# An antibody Fv against a NUDIX domain-containing protein

The surface covered by this antibody belongs to a NUDIX domain-containing protein from Verrucomicrobiota. It comprises two short helices near the C-terminus, the loop between them and neighboring strands.

Target sequence: MKRLTEYHGWVRRRGNVLLEQSHQRWRGLWILPRLLSRPLGSEPLHASEFPFTHHRITLEVFGVGEAPVAEESQRWFALDELAATPVPSPHRRALTALLGN

Starting antibody: VH: EVQLQESGPGLVKPSETLSLTCTVSGFSLSSSHISWVRQPPGKGLEWLGVMLDNGLALYNSVFKSRLTISKDNSKNQVSLKLSSVTAADTAVYYCARFHARSIEGGYWGQGTLVTVSS VL: DIVLTQSPDSLAVSLGERATINCRASESLTAYGRTLLHWFQQKPGQPPKLLIYRASNRASGIPDRFSGSGSRTDFTLTISSLQAEDVAVYYCHQLGNAIWTFGGGTKVEIK

A model of the two together, with the target as the first chain:
Amino acid sequence: MKRLTEYHGWVRRRGNVLLEQSHQRWRGLWILPRLLSRPLGSEPLHASEFPFTHHRITLEVFGVGEAPVAEESQRWFALDELAATPVPSPHRRALTALLGN
Amino acid sequence: EVQLQESGPGLVKPSETLSLTCTVSGFSLSSSHISWVRQPPGKGLEWLGVMLDNGLALYNSVFKSRLTISKDNSKNQVSLKLSSVTAADTAVYYCARFHARSIEGGYWGQGTLVTVSS
Amino acid sequence: DIVLTQSPDSLAVSLGERATINCRASESLTAYGRTLLHWFQQKPGQPPKLLIYRASNRASGIPDRFSGSGSRTDFTLTISSLQAEDVAVYYCHQLGNAIWTFGGGTKVEIK
């Protein structure tokens, strides 16, 4: 079983959360924005593990500065629409932890 | 005025594919989710799957191996295909629109009866 | 998968009396200050009609004798004074993660 770590951003604006459509695993579902590499000198706001195929994946989520414009695959979500938004379980757990339920 | 209307053959032979179309008006498919729900005679409501506004379909795991949902935004249509049908697939089939935020949610088509019989 | 369990399966109530229907979810339906539990009424030969959305909000045009309550996993639909036109099957419904689940239904009849 291989181990991987994936880095994602926690980006907030005016009470909204930034999510992006996955192009890989869970294609088309909404996930926290991917980061290309682990932010230097930062501790994750949330971390968890989940299995996927032959991998054990560590999900680390970091606070990120305000993004001025969402990219094409990204969208701002109001809190009142998040519960009905299709989000895969590891990312749902992260959202719930970071929003304090 | 929001409207949904199911259409398709009322009779389908066993082992064949059930094919239905939901035609919508009064809203855009590019900003709405459309679910398919069925109800066997005398029984409860059974969710089959959903076509999301972004074009992704999600399916009830019970039906996932036999079910395809697709849409055509230009025709305002969402289609349902259920393969390898049996008598157990006899039901009234509904399409429905509901959005968690919208008080305009909860719009359903009239439903269409599909009978699976030799 | 979320399971919704309704009780009772059927209920007979005298005109003008209270009818109470329960729905229990296998996991919490409350998140981010919002509960995605709805109630539908269905009469024979008709599609379901939305009665209550987000546990406790009456849909447009629904009489105030219908009320919903509850949170997390335990929910109640109450008809405070049953009318003849309320004879129907009632379903609870949830749509978390855009996945729909229905309860098994509760048939309400006049005693």

Numbering is sequential along each chain. Antibody residues carry the prefix VH or VL, and unprefixed residues are the target's. All structures and binding changes here are computed predictions, not observations. Each candidate is made from, and compared with, the incumbent, the best design so far.

## 1. VL A98I

VL A98, in CDR-L3, lies against P86 and forms a backbone hydrogen bond with A84. Following the mutation, predicted affinity falls sharply. No reliable binding geometry emerges, perhaps because a branched side chain crowds the closely paired backbones.

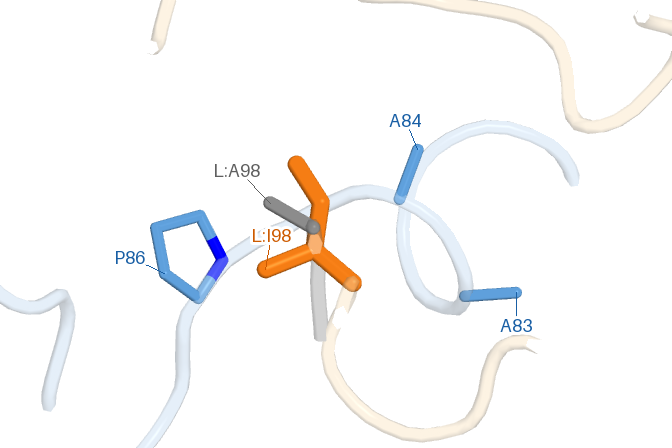
VL A98I beside A83, A84 and P86, with the old side chain gray, the new one orange and target residues blue. Here and below, any dashes link polar atoms that lie close in one sampled model; the text follows the consensus of the predictions, so the two can differ.

## 2. VH N54Q

VH N54, in CDR-H2, hydrogen-bonds to Q21 and the backbone of G28. Here, predicted binding holds about level. The longer glutamine gives up both bonds and rests against Q21, suggesting that they are replaceable. The incumbent stays.

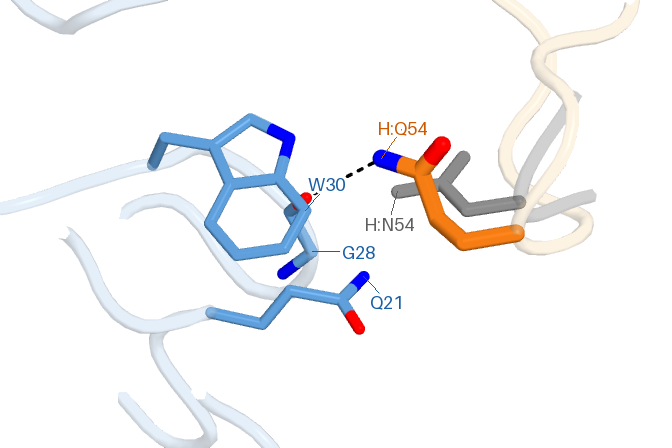
VH N54Q near Q21, G28 and W30.

## 3. VL Y32F + VL N97T

VL Y32, in CDR-L1, contacts L82, A83 and L99 and hydrogen-bonds to R92 and T96. VL N97 touches P86 and hydrogen-bonds to R92 and the backbones of A83 and V87. In brief, the prediction is much worse. The complex is too uncertain to read. Losing the hydroxyl, the amide or both could leave R92 short of partners.

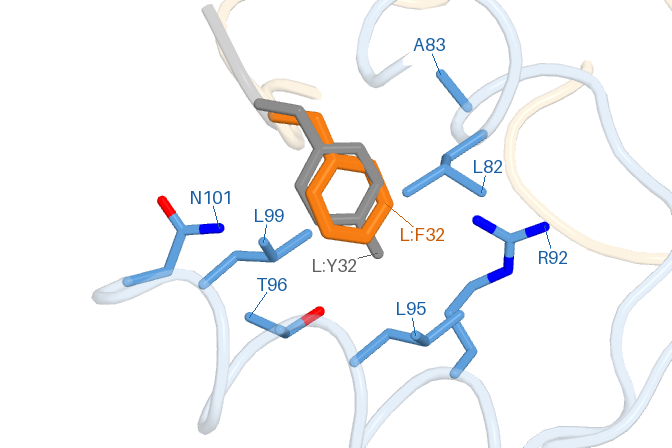
VL Y32F among L82, R92, T96 and L99.

## 4. VH N54L + VH R101D

VH N54 bonds to Q21 and G28, while VH R101, in CDR-H3, forms a salt bridge with E81. With these mutations, the antibody is expected to bind far less avidly. Its placement is unresolved. Aspartate might repel E81, but leucine also removes hydrogen-bonding groups, and the effects cannot be separated.

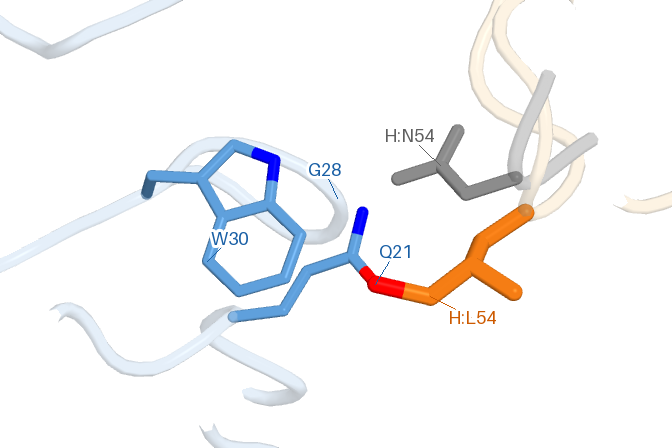
VH N54L near Q21, G28 and W30.

## 5. VL Y32F + VL A98S

VL Y32 bonds to R92 and T96, and VL A98 adjoins A84 and P86. Computed affinity drops steeply, and no dependable complex results. The missing tyrosine hydroxyl is again a suspect, though a polar serine beside P86 could also contribute.

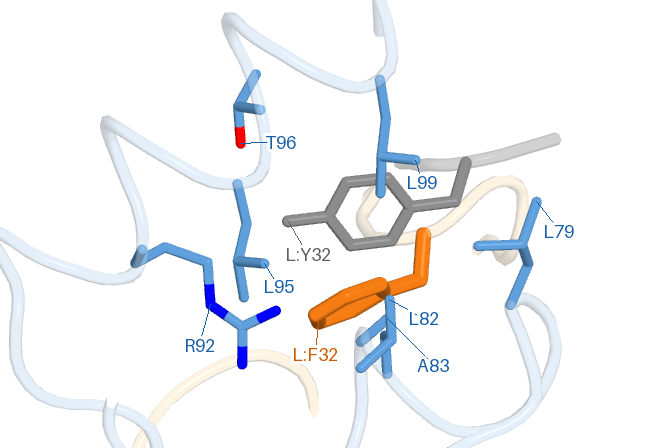
VL Y32F, overlaid on the earlier design's pose, near L82, R92 and T96.

## 6. VL Y32I

This mutation alone replaces the ring that touches L82, A83 and L99 and the hydroxyl that bonds to R92 and T96. Modelled binding worsens greatly, leaving no trustworthy contacts. Hydrophobicity alone seems insufficient in this partly polar site.

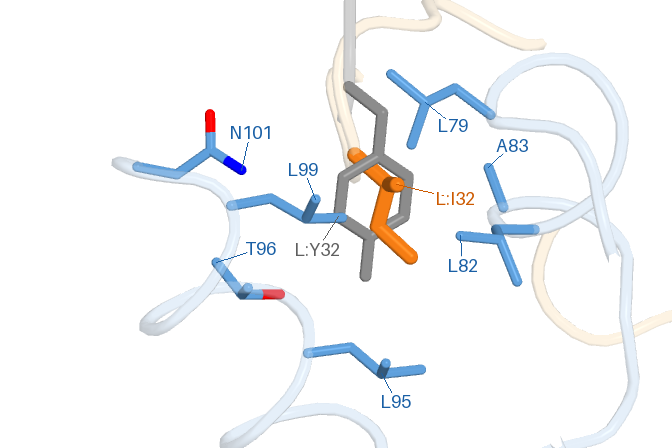
VL Y32I among L82, L95, T96 and L99.

## 7. VL A31Y

VL A31, in CDR-L1, only grazes A83. In a word, the prediction is neutral. The new ring settles against A83, while neighboring VL Y32 gains contact with L95 but loses A83 and its bond to T96. These changes may cancel, and the incumbent remains.

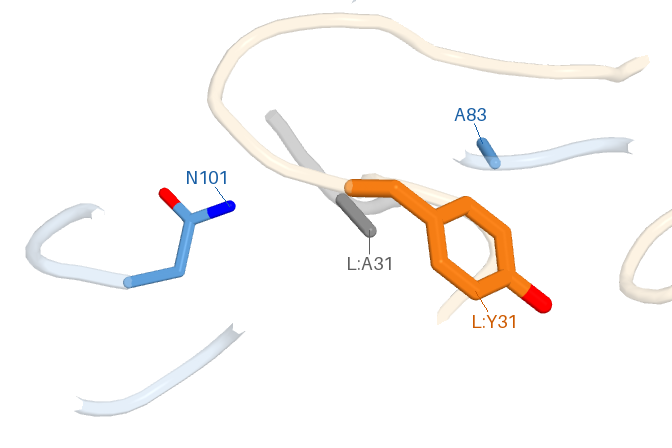
VL A31Y near A83 and N101.

## 8. VH L52Y

VH L52, in CDR-H2, makes a nonpolar contact with P86. With tyrosine, the antibody is predicted to bind much more weakly. No clear arrangement is found. Aromatic rings often suit proline, but this one may be too large for the space.

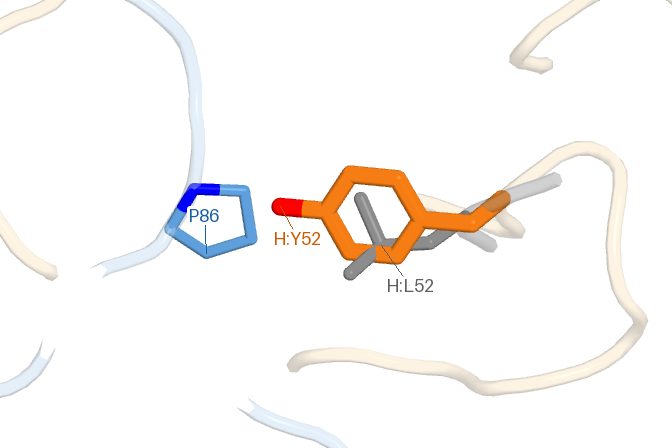
VH L52Y, overlaid on the earlier design's pose, beside P86.

## 9. VH N54S + VH R101N

The original residues supply hydrogen bonds to Q21 and G28 and the salt bridge to E81. Predicted affinity decreases relative to the incumbent. VH S54 scarcely reaches Q21 and G28, and VH N101 only brushes D80 and E81. Shortening either side chain could explain the loss.

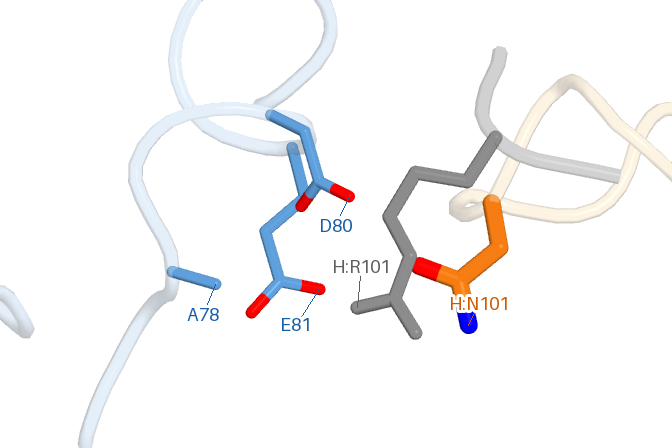
VH R101N near A78, D80 and E81.

## 10. VL L95I

VL L95, in CDR-L3, has only marginal contact with A84. Computed binding deteriorates severely, and the antibody's position becomes uncertain. So slight a contact does not explain this, although branching nearer the backbone might disturb the loop.

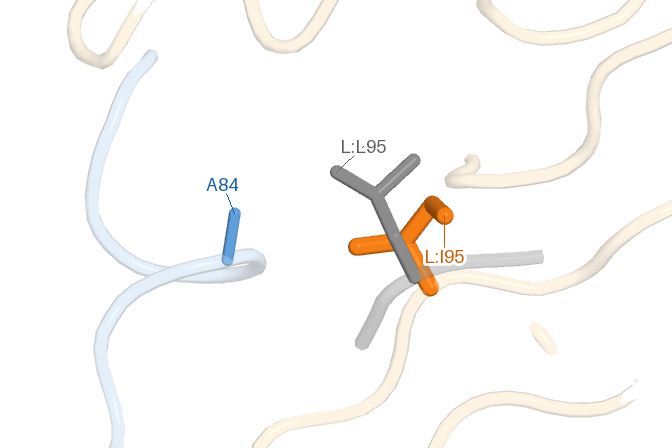
VL L95I, overlaid on the earlier design's pose, beside A84.

## 11. VL Y32V

Valine replaces the tyrosine that spans L82, A83 and L99 and bonds to R92 and T96. The predicted verdict is far worse, with no credible bound geometry. Like isoleucine, valine has no side-chain hydrogen bonds to offer, which is a plausible common cause.

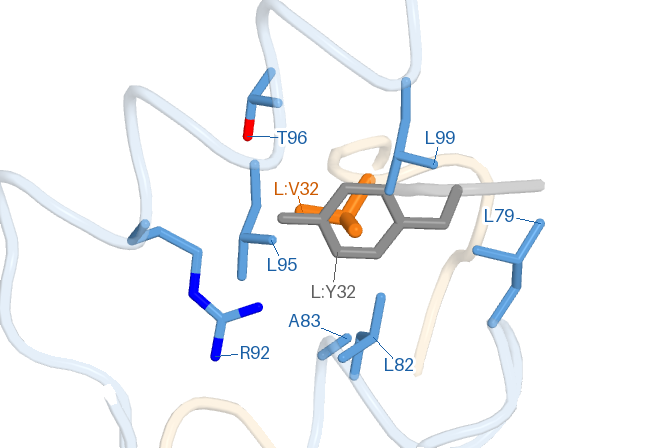
VL Y32V among L82, R92, T96 and L99.

## 12. VL N97I

VL N97 lies along P86, bonding to A83, V87 and R92. With isoleucine, the antibody is expected to grip far less tightly. No convincing complex forms, probably because a branched hydrocarbon cannot replace the amide's polar contacts.

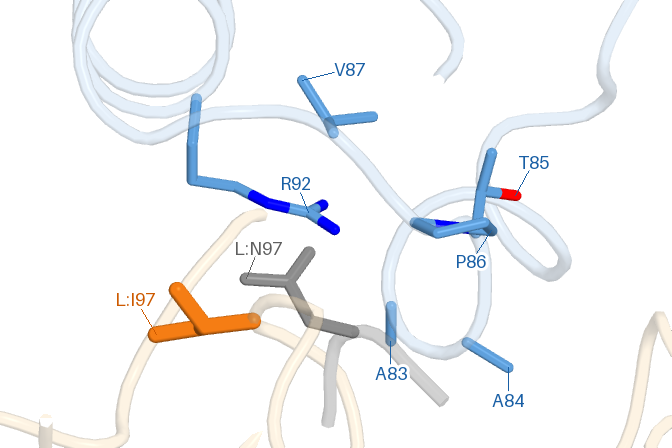
VL N97I beside A83, P86, V87 and R92.

## 13. VL R54K + VL G96I

VL R54, in CDR-L2, has no steady target contact, and VL G96, in CDR-L3, just brushes A83. Predicted affinity increases, and this candidate becomes the incumbent.

VL K54 forms a salt bridge with D80, while VL I96 still hardly meets A83. Elsewhere, VH N54 closes on Q21, VL Y32 on L95 and VL R34 on L79. The new charge pair may help, or isoleucine may stiffen the loop, but neither mutation is tested alone.

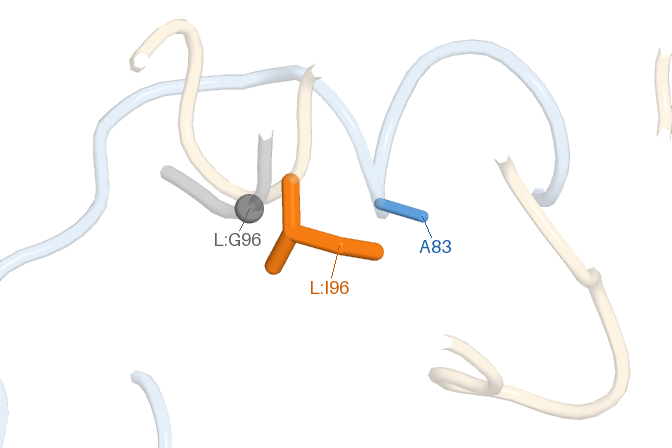
VL G96I beside A83.

## 14. VL R34N

VL R34, in CDR-L1, contacts L79 and D80 and forms a salt bridge with the latter. Modelled binding improves, and the mutation is carried forward.

VL N34 still touches D80, but both salt bridges to it disappear, including that from VL K54. VL Y32 also loses L95. These losses do not explain the gain, though a compact, neutral residue may cost less to immobilize and strip of water.

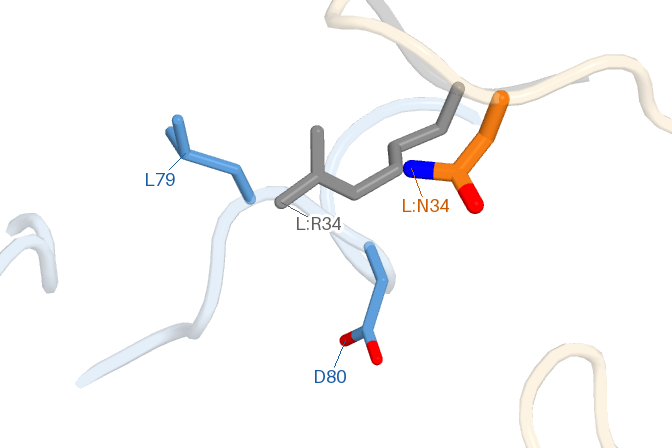
VL R34N near L79 and D80.

## 15. VL Y32N

In the incumbent, VL Y32 contacts L82, A83, T96 and L99 and bonds to R92 and T96. In a word, the prediction is better, and this candidate takes over.

VL N32 keeps both hydrogen bonds, still touches L82 and L99, and adds a backbone bond with N101. VL A31 moves against A83, while VH N54 loses its G28 bond, VH L56 leaves L29 and VL N34 leaves D80. Suitably placed polar groups appear to matter more than an aromatic ring.

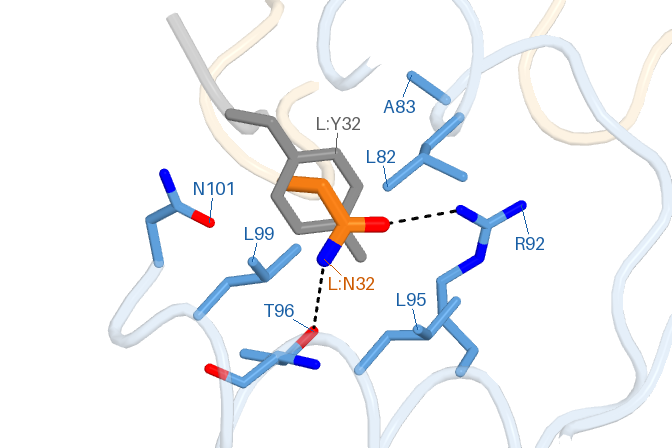
VL Y32N among L82, R92, T96, L99 and N101.

## 16. VL N32Y + VL N97D

VL N32 bonds to R92, T96 and N101, while VL N97 touches P86 and bonds to A83, V87 and R92. With this pair, the antibody is predicted to bind far less avidly.

Tyrosine regains broad helix contact but loses the N101 bond. Aspartate keeps the A83 and V87 bonds and forms a salt bridge with R92, but leaves P86. VH N54 and VL L95 also gain contacts. Undoing the previous gain probably contributes, and burying a charge may add to the cost.

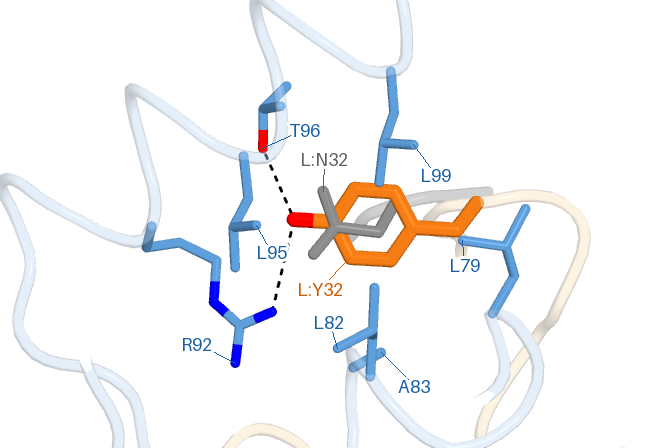
VL N32Y among L82, R92, L95, T96 and L99.

## 17. VL N32S + VL A98L

VL N32 links R92, T96 and N101, and VL A98 pairs with the backbone of A84. Computed affinity decreases markedly, without a well-defined complex. Serine may be too short to keep the bonds, leucine too bulky for its site, or both.

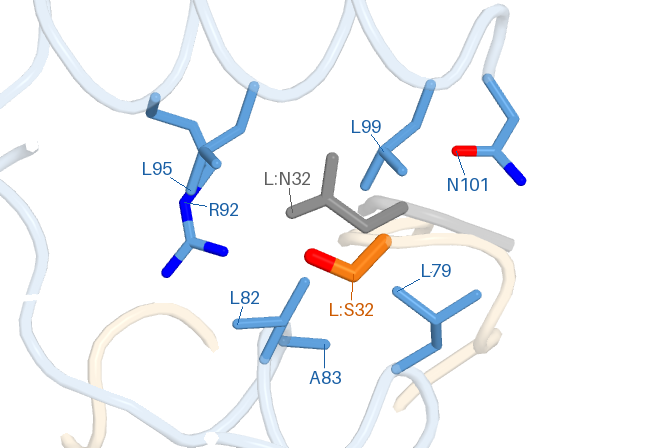
VL N32S, overlaid on the earlier design's pose, near L82, R92 and N101.

## 18. VL A31I

VL A31 now rests against A83. Predicted binding worsens substantially. Isoleucine keeps that contact, and VL N34 gains a bond to the D80 backbone, but VL N32 loses L82 and its bonds to R92 and T96. Tyrosine was tolerated here in an earlier background, so the likely problem is displacement of VL N32 rather than size alone.

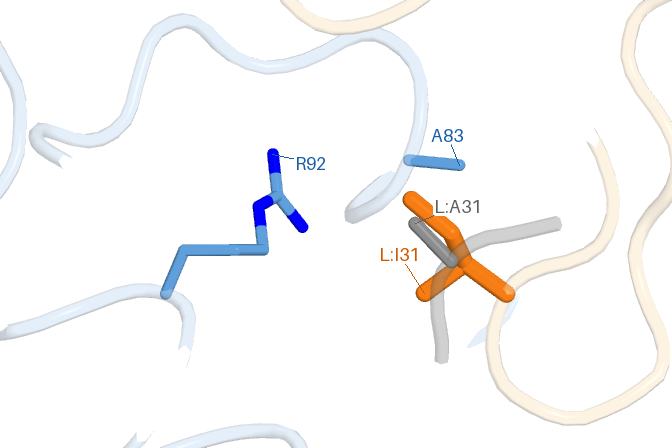
VL A31I near A83 and R92.

## What this target wants from a binder

The best design is candidate 15, carrying VL Y32N + VL R34N + VL R54K + VL G96I. It has a confidently modelled interface and is predicted to bind far better than the starting antibody.

Final sequence: VH: EVQLQESGPGLVKPSETLSLTCTVSGFSLSSSHISWVRQPPGKGLEWLGVMLDNGLALYNSVFKSRLTISKDNSKNQVSLKLSSVTAADTAVYYCARFHARSIEGGYWGQGTLVTVSS VL: DIVLTQSPDSLAVSLGERATINCRASESLTANGNTLLHWFQQKPGQPPKLLIYKASNRASGIPDRFSGSGSRTDFTLTISSLQAEDVAVYYCHQLINAIWTFGGGTKVEIK

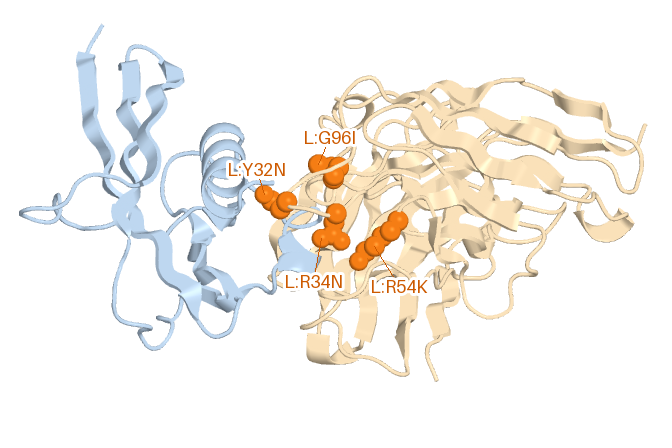
The final complex, with the target pale blue, the antibody pale orange and side chains that differ from the start as orange spheres.

The predictions favor a polar core with closely fitting nonpolar neighbors. Asparagine at VL 32 engages R92, T96 and N101, and asparagine at VL 97 engages R92 and the backbones of A83 and V87. Alanine suits VL 31, against A83, and VL 98, paired with A84. VL L36 covers both target alanines, while VH L52 and VH L58 flank P86. VH L56 on G28 and the salt bridge from VH D53 to R75 persist, though neither is tested.

Near D80, the predictions prefer neutral asparagine to arginine at VL 34, and they support VL K54 and VL I96 only as a pair. They argue against purely hydrophobic side chains at VL 32 or VL 97, tyrosine at VH 52, and isoleucine at VL 31, VL 95 or VL 98. Extra contacts or salt bridges are no assurance of better predicted binding, and preserving the hydrogen bonds around R92 appears the safer priority.